# Antibody mutations at a charged face of a Pseudomonas DUF1652 protein

A helical lysine, with an arginine as its immediate neighbour, marks the binding site on this DUF1652 domain-containing protein from Pseudomonas. The binder is an antibody Fv. All structures and outcomes here are computed, so the effects on binding may be credible but remain unmeasured.

Target sequence: MTVNTYQAAEEAVKTLEKSFAPLRCVAEVWDYGERIRFRIFDGDDEPLLTVEEIVRKRFSQPAELQAVISTARARLRELGNVLDERSD

Starting design: VH: EVQLVESGGGLVQPGGSLRLSCAASGFTLSDHYMHWVRQAPGKGLEWVASIHADAGVTSYADSVKGRFTISADTSKNTAYLQMNSLRAEDTAVYYCARDDLDLPPYDALAYWGQGTLVTVSS VL: DIQMTQSPSSLSASVGDRVTITCRASQSIGKYLAWYQQKPGKAPKLLIYSASNLQSGVPSRFSGSRSGTDFTLTISSLQPEDFATYYCQQSYDDPYTFGQGTKVEIK

Predicted starting complex, target first:
Amino acid sequence: MTVNTYQAAEEAVKTLEKSFAPLRCVAEVWDYGERIRFRIFDGDDEPLLTVEEIVRKRFSQPAELQAVISTARARLRELGNVLDERSD
Amino acid sequence: EVQLVESGGGLVQPGGSLRLSCAASGFTLSDHYMHWVRQAPGKGLEWVASIHADAGVTSYADSVKGRFTISADTSKNTAYLQMNSLRAEDTAVYYCARDDLDLPPYDALAYWGQGTLVTVSS
Amino acid sequence: DIQMTQSPSSLSASVGDRVTITCRASQSIGKYLAWYQQKPGKAPKLLIYSASNLQSGVPSRFSGSRSGTDFTLTISSLQPEDFATYYCQQSYDDPYTFGQGTKVEIK
Repeated sequence: MTVNTYQAAEEAVKTLEKSFAPLRCVAEVWDYGERIRFRIFDGDDEPLLTVEEIVRKRFSQPAELQAVISTARARLRELGNVLDERSD
Repeated sequence: EVQLVESGGGLVQPGGSLRLSCAASGFTLSDHYMHWVRQAPGKGLEWVASIHADAGVTSYADSVKGRFTISADTSKNTAYLQMNSLRAEDTAVYYCARDDLDLPPYDALAYWGQGTLVTVSS
Repeated sequence: DIQMTQSPSSLSASVGDRVTITCRASQSIGKYLAWYQQKPGKAPKLLIYSASNLQSGVPSRFSGSRSGTDFTLTISSLQPEDFATYYCQQSYDDPYTFGQGTKVEIK
């Protein structure tokens, strides 16, 4: 059993889903805990940004996950969205 | 539009130091991985270092660890490469680069500066 | 470190030829491979990211593919402006290593 594999992925999903307020983010673990994908929606539930695949290197270390979040937030701002201050 | 402008190259003796600058415009530098890539005359590309300033992540090629330091000044929207203990094999054109991919983890380098020449010679 | 082995190191071709350049990773890197074109005295230009995605503004005669740890850049019909040196780079893990390059020359 690879408990550490799933724990890191599940923690990353929780962090991702709260990182893009006020926009709704849905994240999920796949590939036996080795990958995450997430999607961010506007207020009409239309997809704004989809990240298909985040590998373990990027989500298992807090600083790497913050880099993912930082870049995704920058992209959302470039698309014209206003985001709340980042919560942890 | 995204622009990257390197400066600070020149002639330096072995053992000397130089600091390269990469001035960015058209984007917030701290939200992206920024990279230094070098190319010795007539040779291929070699990745040197990267930084994501907001996340506090840096990494270095083994050939430069302990001698080079990558940093950023967010207030000036500028990345730096401090090069110490320079050697003849550090002679190269040094490029600053940024990804263009909206979605991590893709570190493909879509934007490049013009490069700045560093010559390490007696 | 992940080694990227490019082949061939050089090739000669004529306008209109189909050109294939191969890059092999020493370990799995997923799809995290990019292709660049570089002309003398110029900075590299991104052609392909994530193994097969064409960068904006790059002609459709360029394509990329992956089979395991083997990656291929294909130019379906070589044009005069395509004579250049081509590099692959893995972006999976630091150090983000480049292949040694493939020079495409006029026959």

Numbering is sequential along each chain. The lysine, target Lys57, initially meets light-chain Asp93, Asp94 and Tyr96, while target Arg58 pairs with heavy-chain Asp107. Heavy-chain CDR-H1 and CDR-H2 lie along the target helix spanning Ala63 to Glu78, and CDR-H3 reaches the target's strand residues Leu49 and Val51. Each design is made from, and compared with, the reference, meaning the best design so far.

## The target helix and the CDR-L3 edge

Heavy-chain D31E + heavy-chain L103P + light-chain Y96K leaves predicted binding about the same and is not kept. The longer heavy-chain Glu31 retains the salt bridge to target Arg77 but loses the hydrogen bond to target Ser70. Heavy-chain Pro103 leaves target Leu49 and Val51, and light-chain Lys96 gives up the hydrogen bond to target Lys57. Heavy-chain Asp54 also loses its salt bridge to target Arg86. Heavy-chain residues 101 and 102 now cover the vacated strand surface, which may offset these losses.

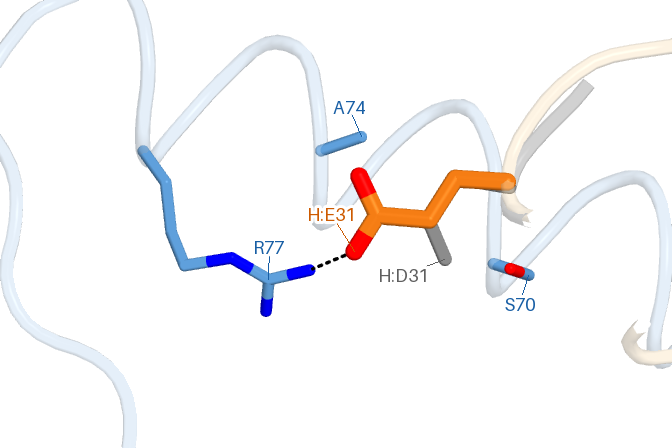
Heavy-chain D31E near target Ser70, Ala74 and Arg77, with the old side chain in gray, the new one in orange and target residues in blue. Here and below, any dashes link polar atoms that lie close in one sampled model; the text counts only contacts that most of the models share.

Heavy-chain H52V + light-chain Y92D + light-chain Y96Q is predicted to bind far more weakly. In the reference, heavy-chain His52 rests against target Ala67, light-chain Tyr92 grazes target Lys57, and light-chain Tyr96 hydrogen-bonds to that lysine. The variant cannot be placed reliably on the target, and no single mutation can be blamed.

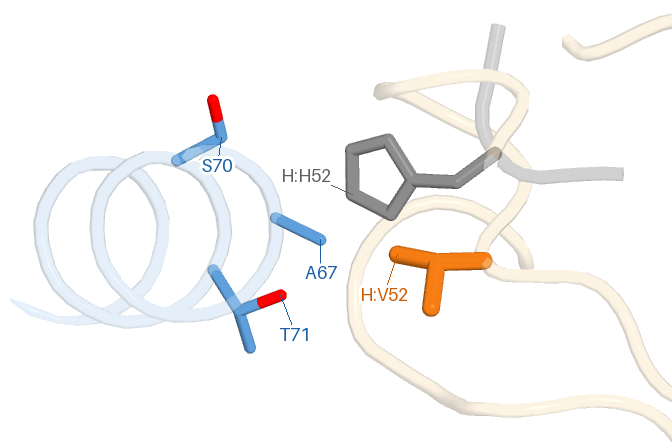
Heavy-chain H52V with target Ala67, Ser70 and Thr71.

With light-chain S91I, computed binding is essentially unchanged, and the reference stands. Neither serine nor isoleucine at this CDR-L3 position holds a contact with the target. Heavy-chain Asp31 and His32 gain contacts with target Thr71, and heavy-chain Leu101 with target Val51, without evident benefit.

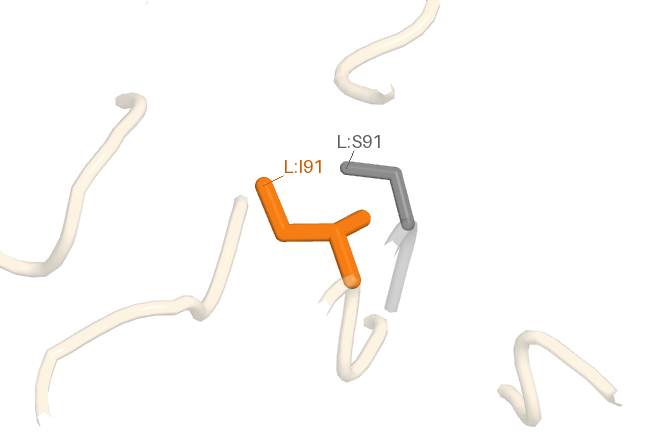
Light-chain S91I, with no target residue close enough to be drawn.

For heavy-chain H52F + heavy-chain P104D + light-chain Y32D, the predicted effect is strongly negative. No dependable complex emerges. Phenylalanine puts a larger, nonpolar ring at the heavy-chain position facing target Ala67. Heavy-chain Pro104 only brushed the target, whereas light-chain Tyr32 hydrogen-bonded to target Glu53 and lay against target Val55. An aspartate there could repel the glutamate, though its contribution is not isolated.

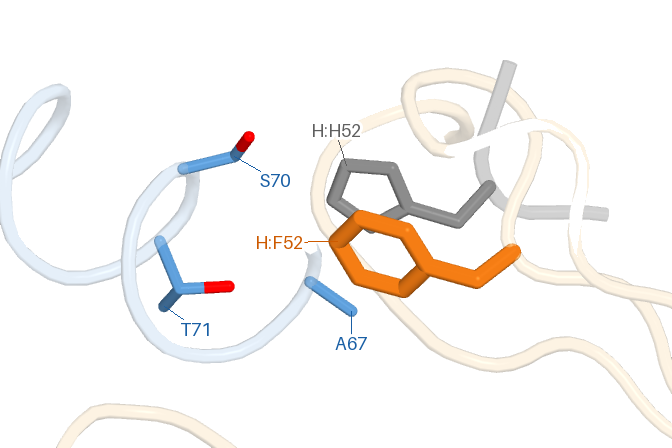
Heavy-chain H52F with target Ala67, Ser70 and Thr71.

Heavy-chain H52V + L103V is far inferior by the score. The mutations shorten the side chains that touched target Ala67 and the strand pair Leu49 and Val51, and the binding mode becomes uncertain. Because proline at heavy-chain 103 was tolerated earlier, the loss of heavy-chain His52 is the likelier cause.

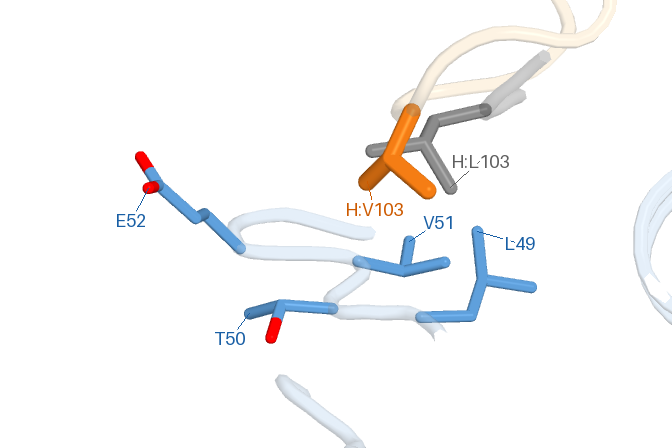
Heavy-chain L103V beside target Leu49, Thr50, Val51 and Glu52.

Light-chain Y92H has a neutral predicted effect and is not carried forward. A marginal contact with target Lys57 becomes a hydrogen bond involving the backbone, and light-chain Tyr32 gains contacts with target Arg35. Added contacts at this edge do not necessarily improve the design.

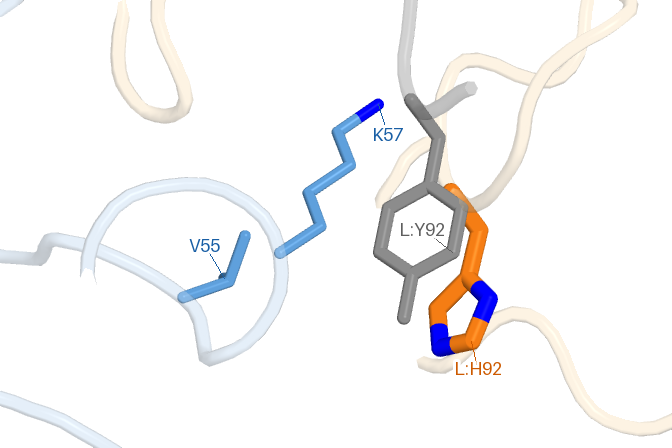
Light-chain Y92H with target Val55 and Lys57.

Computed binding goes down sharply with heavy-chain D54K + heavy-chain A55K + light-chain Y32S. Heavy-chain Asp54 had hydrogen-bonded to target Ser70 and paired with target Arg86, while heavy-chain Ala55 sat against target Gln66 and Ala67. Charge repulsion and crowding by the lysines are plausible, as is a cost from removing the light-chain ring near target Glu53. The variant's placement is too uncertain to separate these explanations.

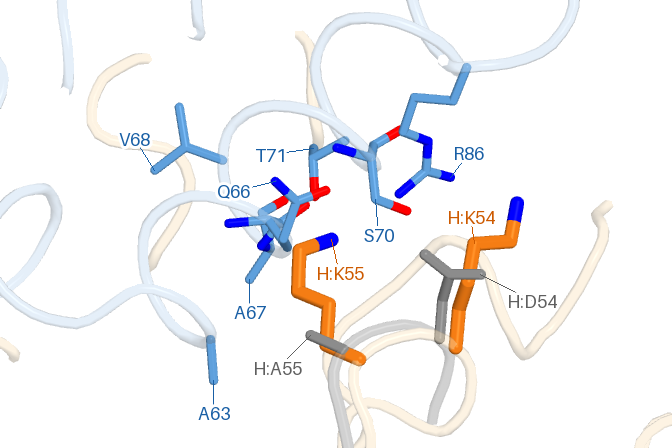
Heavy-chain D54K + A55K laid onto the reference pose, near target Gln66, Ala67, Ser70 and Arg86.

## The central helix and adjoining strand

Heavy-chain Y33F + light-chain G30Y is predicted to strengthen binding and becomes the reference. Without its hydroxyl, heavy-chain residue 33 loses the hydrogen bond to target Glu64, but the ring stays on target Ala67 and also meets target Arg58. Light-chain Tyr30 just reaches target Arg35, where the glycine made no contact. A nonpolar ring may suit the alanine surface, although either mutation could account for the gain.

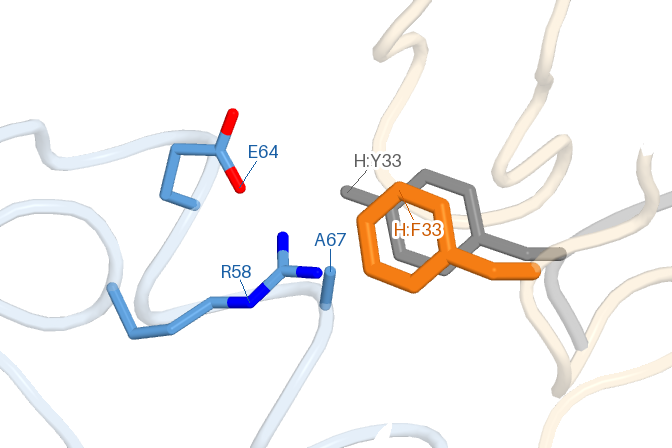
Heavy-chain Y33F with target Arg58, Glu64 and Ala67.

Heavy-chain V57I + D102L + P104D is predicted to bind more tightly, and all three mutations are carried forward. Heavy-chain Ile57 extends its contact from target Ala63 to Glu64. Heavy-chain residue 102 trades a salt bridge with target Arg75 for packing against target Leu49, Val51, Thr71, Ala72 and Arg75 itself. Heavy-chain Asp104 makes no lasting contact.

Nearby, heavy-chain Leu101 shifts from target Ala72 to Arg58 and Val68. Heavy-chain Asp54 gains a hydrogen bond to target Gln66, while heavy-chain His52 loses one to target Thr71. Burial of the greasy patch between strand and helix is the most plausible source of the gain, but no design tests D102L alone.

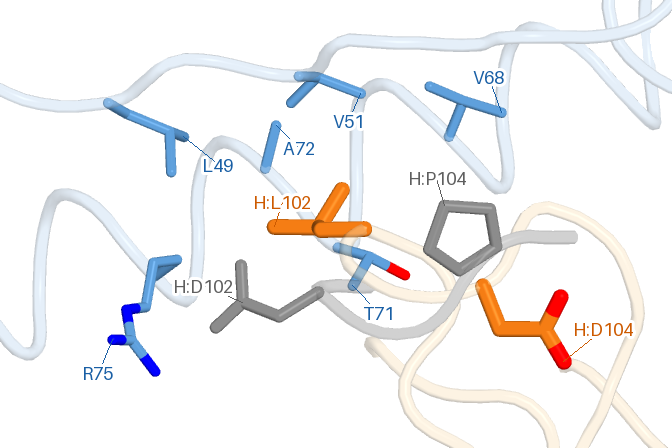
Heavy-chain D102L + P104D, with the old binder laid onto the new pose, near target Leu49, Val51, Thr71, Ala72 and Arg75.

Heavy-chain A55G + D107G is predicted to weaken binding and is set aside. Removing the methyl group at heavy-chain 55 ends its packing on target Gln66 and Ala67, and neighbouring Asp54 loses its hydrogen bond to that glutamine. Heavy-chain Gly107 cannot form the salt bridge to target Arg58. Either loss, or the greater flexibility of glycine, could matter.

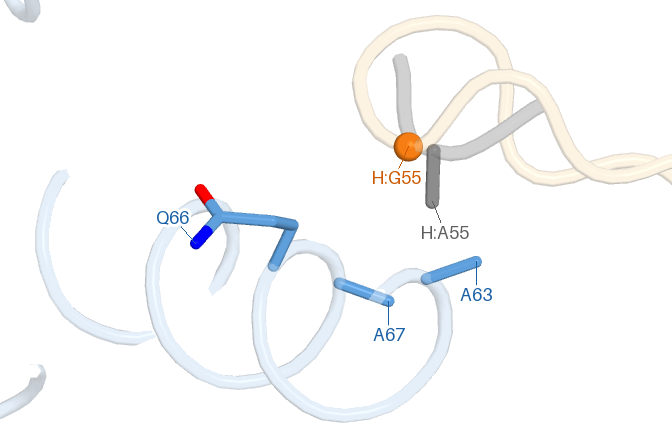
Heavy-chain A55G with target Ala63, Gln66 and Ala67.

## The Glu53 loop and the Lys57–Arg58 pair

The design with heavy-chain I57M + heavy-chain P105S + light-chain Y32V is much inferior by the score. Heavy-chain Met57 touches the same target residues as isoleucine. Heavy-chain Ser105 keeps the backbone hydrogen bond to target Arg58, but exchanges proline's packing on target Glu53 and Val55 for contacts with target Ile54 and the Glu53 backbone. Light-chain Val32 cannot make tyrosine's hydrogen bonds to target Arg35 and Glu53. Light-chain Tyr30 takes up both partners, yet heavy-chain Leu102 and Tyr106 lose packing, suggesting a poorer fit of CDR-H3.

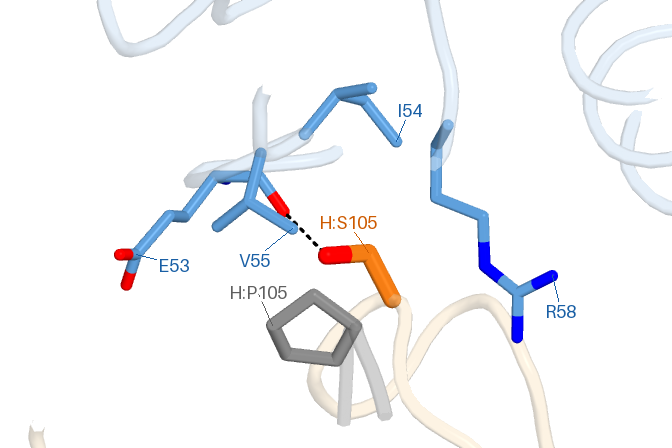
Heavy-chain P105S with target Glu53, Ile54, Val55 and Arg58.

Heavy-chain L101D + heavy-chain Y106H + light-chain Y96M sends computed binding steeply down. None of the new side chains engages the target. The losses are heavy-chain Leu101 on target Arg58 and Val68, heavy-chain Tyr106 on target Val55 and Lys57, and the light-chain hydrogen bond to that lysine. The antibody shifts, and heavy-chain Leu103 moves into part of the patch as Leu102 leaves the strand. A carboxylate probably suits the surface at target Val68 poorly, despite the nearby arginine.

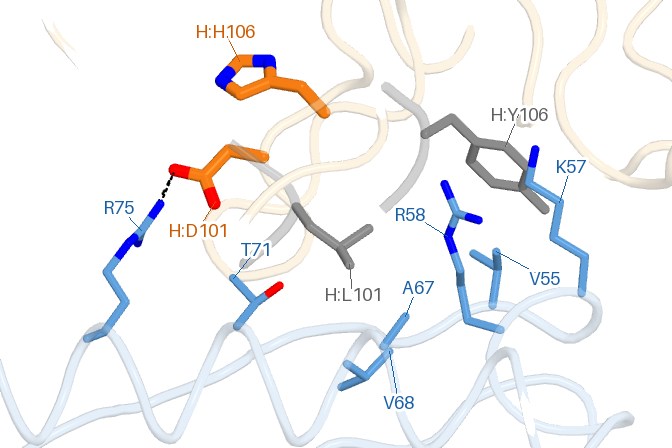
Heavy-chain L101D + Y106H with target Val55, Lys57, Arg58 and Val68.

## CDR-H2, CDR-H3 and the light-chain rim

Heavy-chain H52V + heavy-chain L102W + light-chain Y32E has a large negative predicted effect. Heavy-chain Val52 still touches target Ala67, and heavy-chain Trp102 covers the same residues as leucine. Light-chain Glu32 forms a salt bridge with target Arg35 but loses the hydrogen bond to target Glu53. The antibody moves, however, and heavy-chain Asp31 loses its hold on target Ser70, Thr71 and Ala74. The bulky indole may force this shift, but the other mutations are also at positions altered in earlier setbacks.

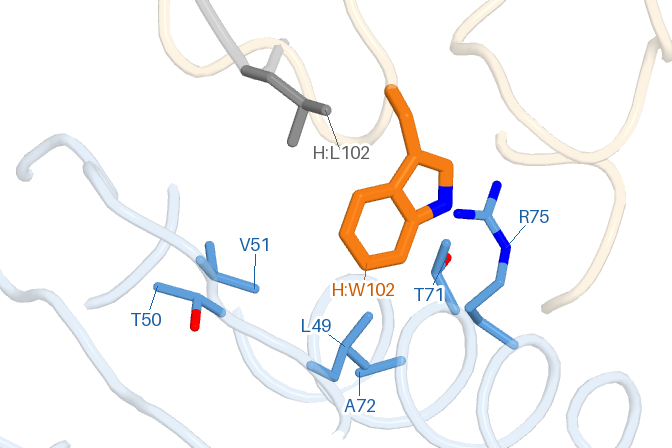
Heavy-chain L102W, with the old binder laid onto the new pose, near target Leu49, Val51, Thr71, Ala72 and Arg75.

Heavy-chain H52Q alone is predicted to bind more weakly, so the histidine stays. Glutamine preserves the contact with target Ala67, but heavy-chain Asp31 loses its hydrogen bond to target Ser70. Together with the valine and phenylalanine designs, this suggests that a compact polar ring helps seat the heavy chain on the helix.

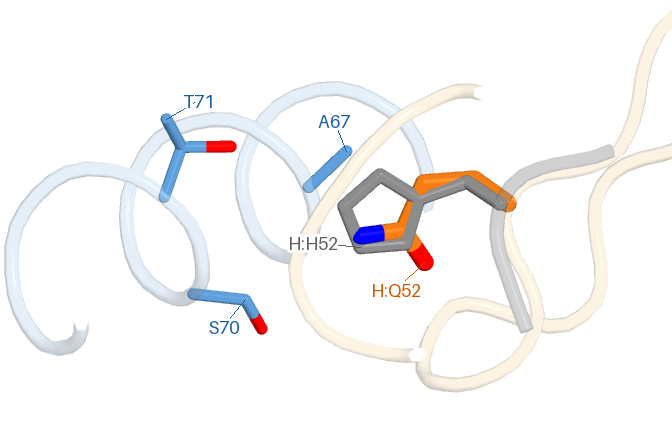
Heavy-chain H52Q with target Ala67, Ser70 and Thr71.

Light-chain Y96A is superior by the score and becomes the reference. Alanine gives up the hydrogen bond to target Lys57 and makes no replacement contact, so the contacts do not explain the gain. The tyrosine is evidently dispensable, which suggests that losing its hydrogen bond was not the main problem in the designs carrying glutamine or methionine here.

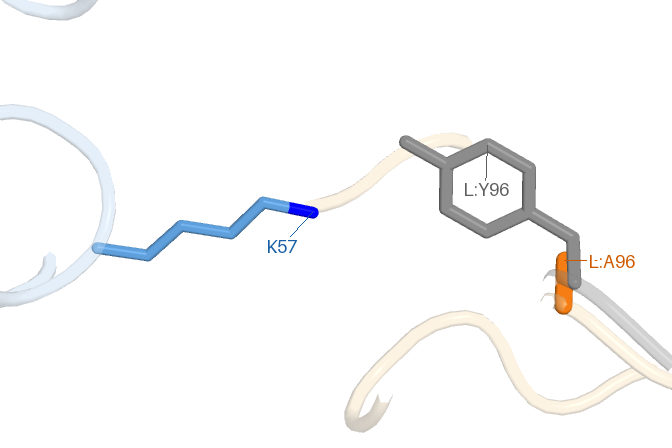
Light-chain Y96A with target Lys57.

## The periphery of CDR-H1, CDR-H2 and CDR-L1

Heavy-chain G26Y makes no appreciable difference to computed binding and is not retained. The glycine lay at the limit of contact with target Glu78, and the tyrosine finds no stable partner, so its extra surface appears to go unused.

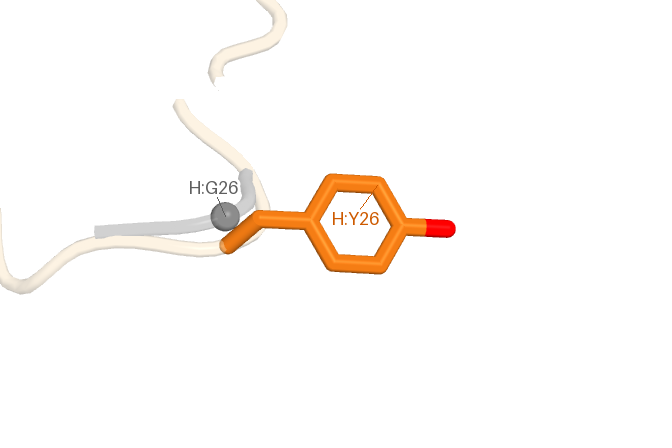
Heavy-chain G26Y, with no target residue near enough to be drawn.

Heavy-chain S30Q + heavy-chain I57M + light-chain K31R is predicted to weaken binding greatly. Heavy-chain Gln30, like serine, only skims target Ser70, and heavy-chain Met57 again lies on target Ala63 and Glu64. Light-chain Arg31 keeps the salt bridge to target Glu53 but brings its positive charge close to target Arg35. Heavy-chain Asp31 and Pro105 lose backbone hydrogen bonds, and heavy-chain Tyr106 leaves target Lys57. Repulsion may contribute, as may the flexible methionine, which appears in both this design and an earlier large loss.

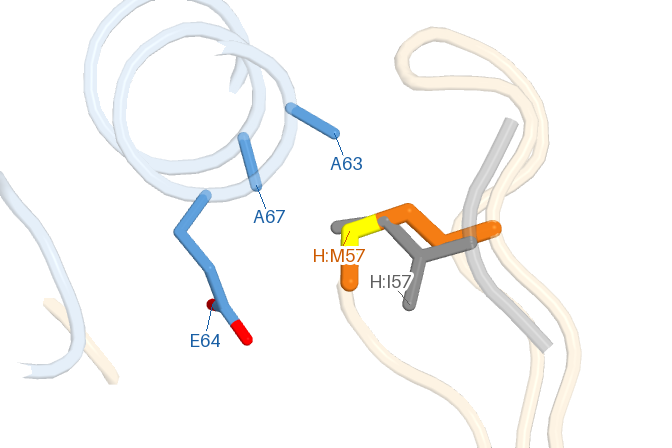
Heavy-chain I57M with target Ala63, Glu64 and Ala67.

## The resulting interface

The best design carries heavy-chain Y33F + V57I + D102L + P104D and light-chain G30Y + Y96A. It is predicted to bind far more tightly than the starting design, and its modelled interface is confident.

Final design: VH: EVQLVESGGGLVQPGGSLRLSCAASGFTLSDHFMHWVRQAPGKGLEWVASIHADAGITSYADSVKGRFTISADTSKNTAYLQMNSLRAEDTAVYYCARDDLLLDPYDALAYWGQGTLVTVSS VL: DIQMTQSPSSLSASVGDRVTITCRASQSIYKYLAWYQQKPGKAPKLLIYSASNLQSGVPSRFSGSRSGTDFTLTISSLQPEDFATYYCQQSYDDPATFGQGTKVEIK

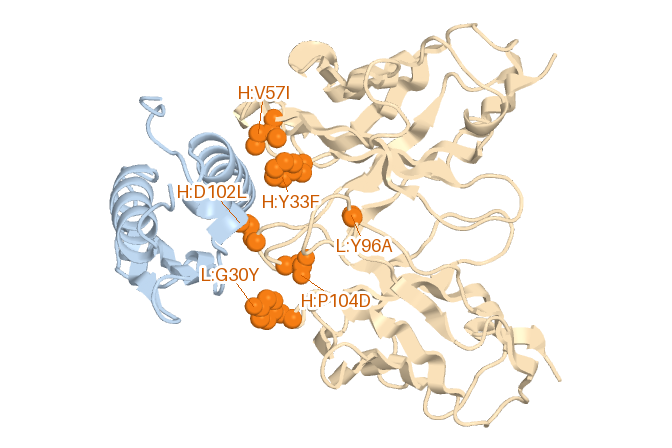
The whole final complex, with the target in pale blue, the binder in pale orange and side chains that differ from the start as orange spheres.

The predictions favor a nonpolar centre ringed by matched charges, although most positions were tested only in combination. Heavy-chain Leu102 fills the patch around target Leu49, Val51 and Ala72, with heavy-chain Leu101 beside it on target Val68. Along the target helix, the preferred heavy-chain residues are phenylalanine at 33, histidine at 52, a small alanine at 55 and a branched isoleucine at 57.

Aspartates complement the basic rim. Heavy-chain Asp31 and Asp54 pair with target Arg77 and Arg86 respectively, heavy-chain Asp107 with target Lys57 and Arg58, and light-chain Asp94 with target Lys57. Heavy-chain Pro105 and Tyr106 cover target Val55, while light-chain Lys31 and Tyr32 hold target Glu53, the tyrosine also bonding to target Arg35. Light-chain 96 does best as alanine.

The predictions argue against replacing heavy-chain His52 and, less directly, light-chain Tyr32. They also disfavor designs with lysines at heavy-chain 54 and 55, glycines at 55 and 107, methionine at 57, aspartate at 101, tryptophan at 102, or arginine at light-chain 31. Extra bulk at positions that do not reach the target brings no computed benefit.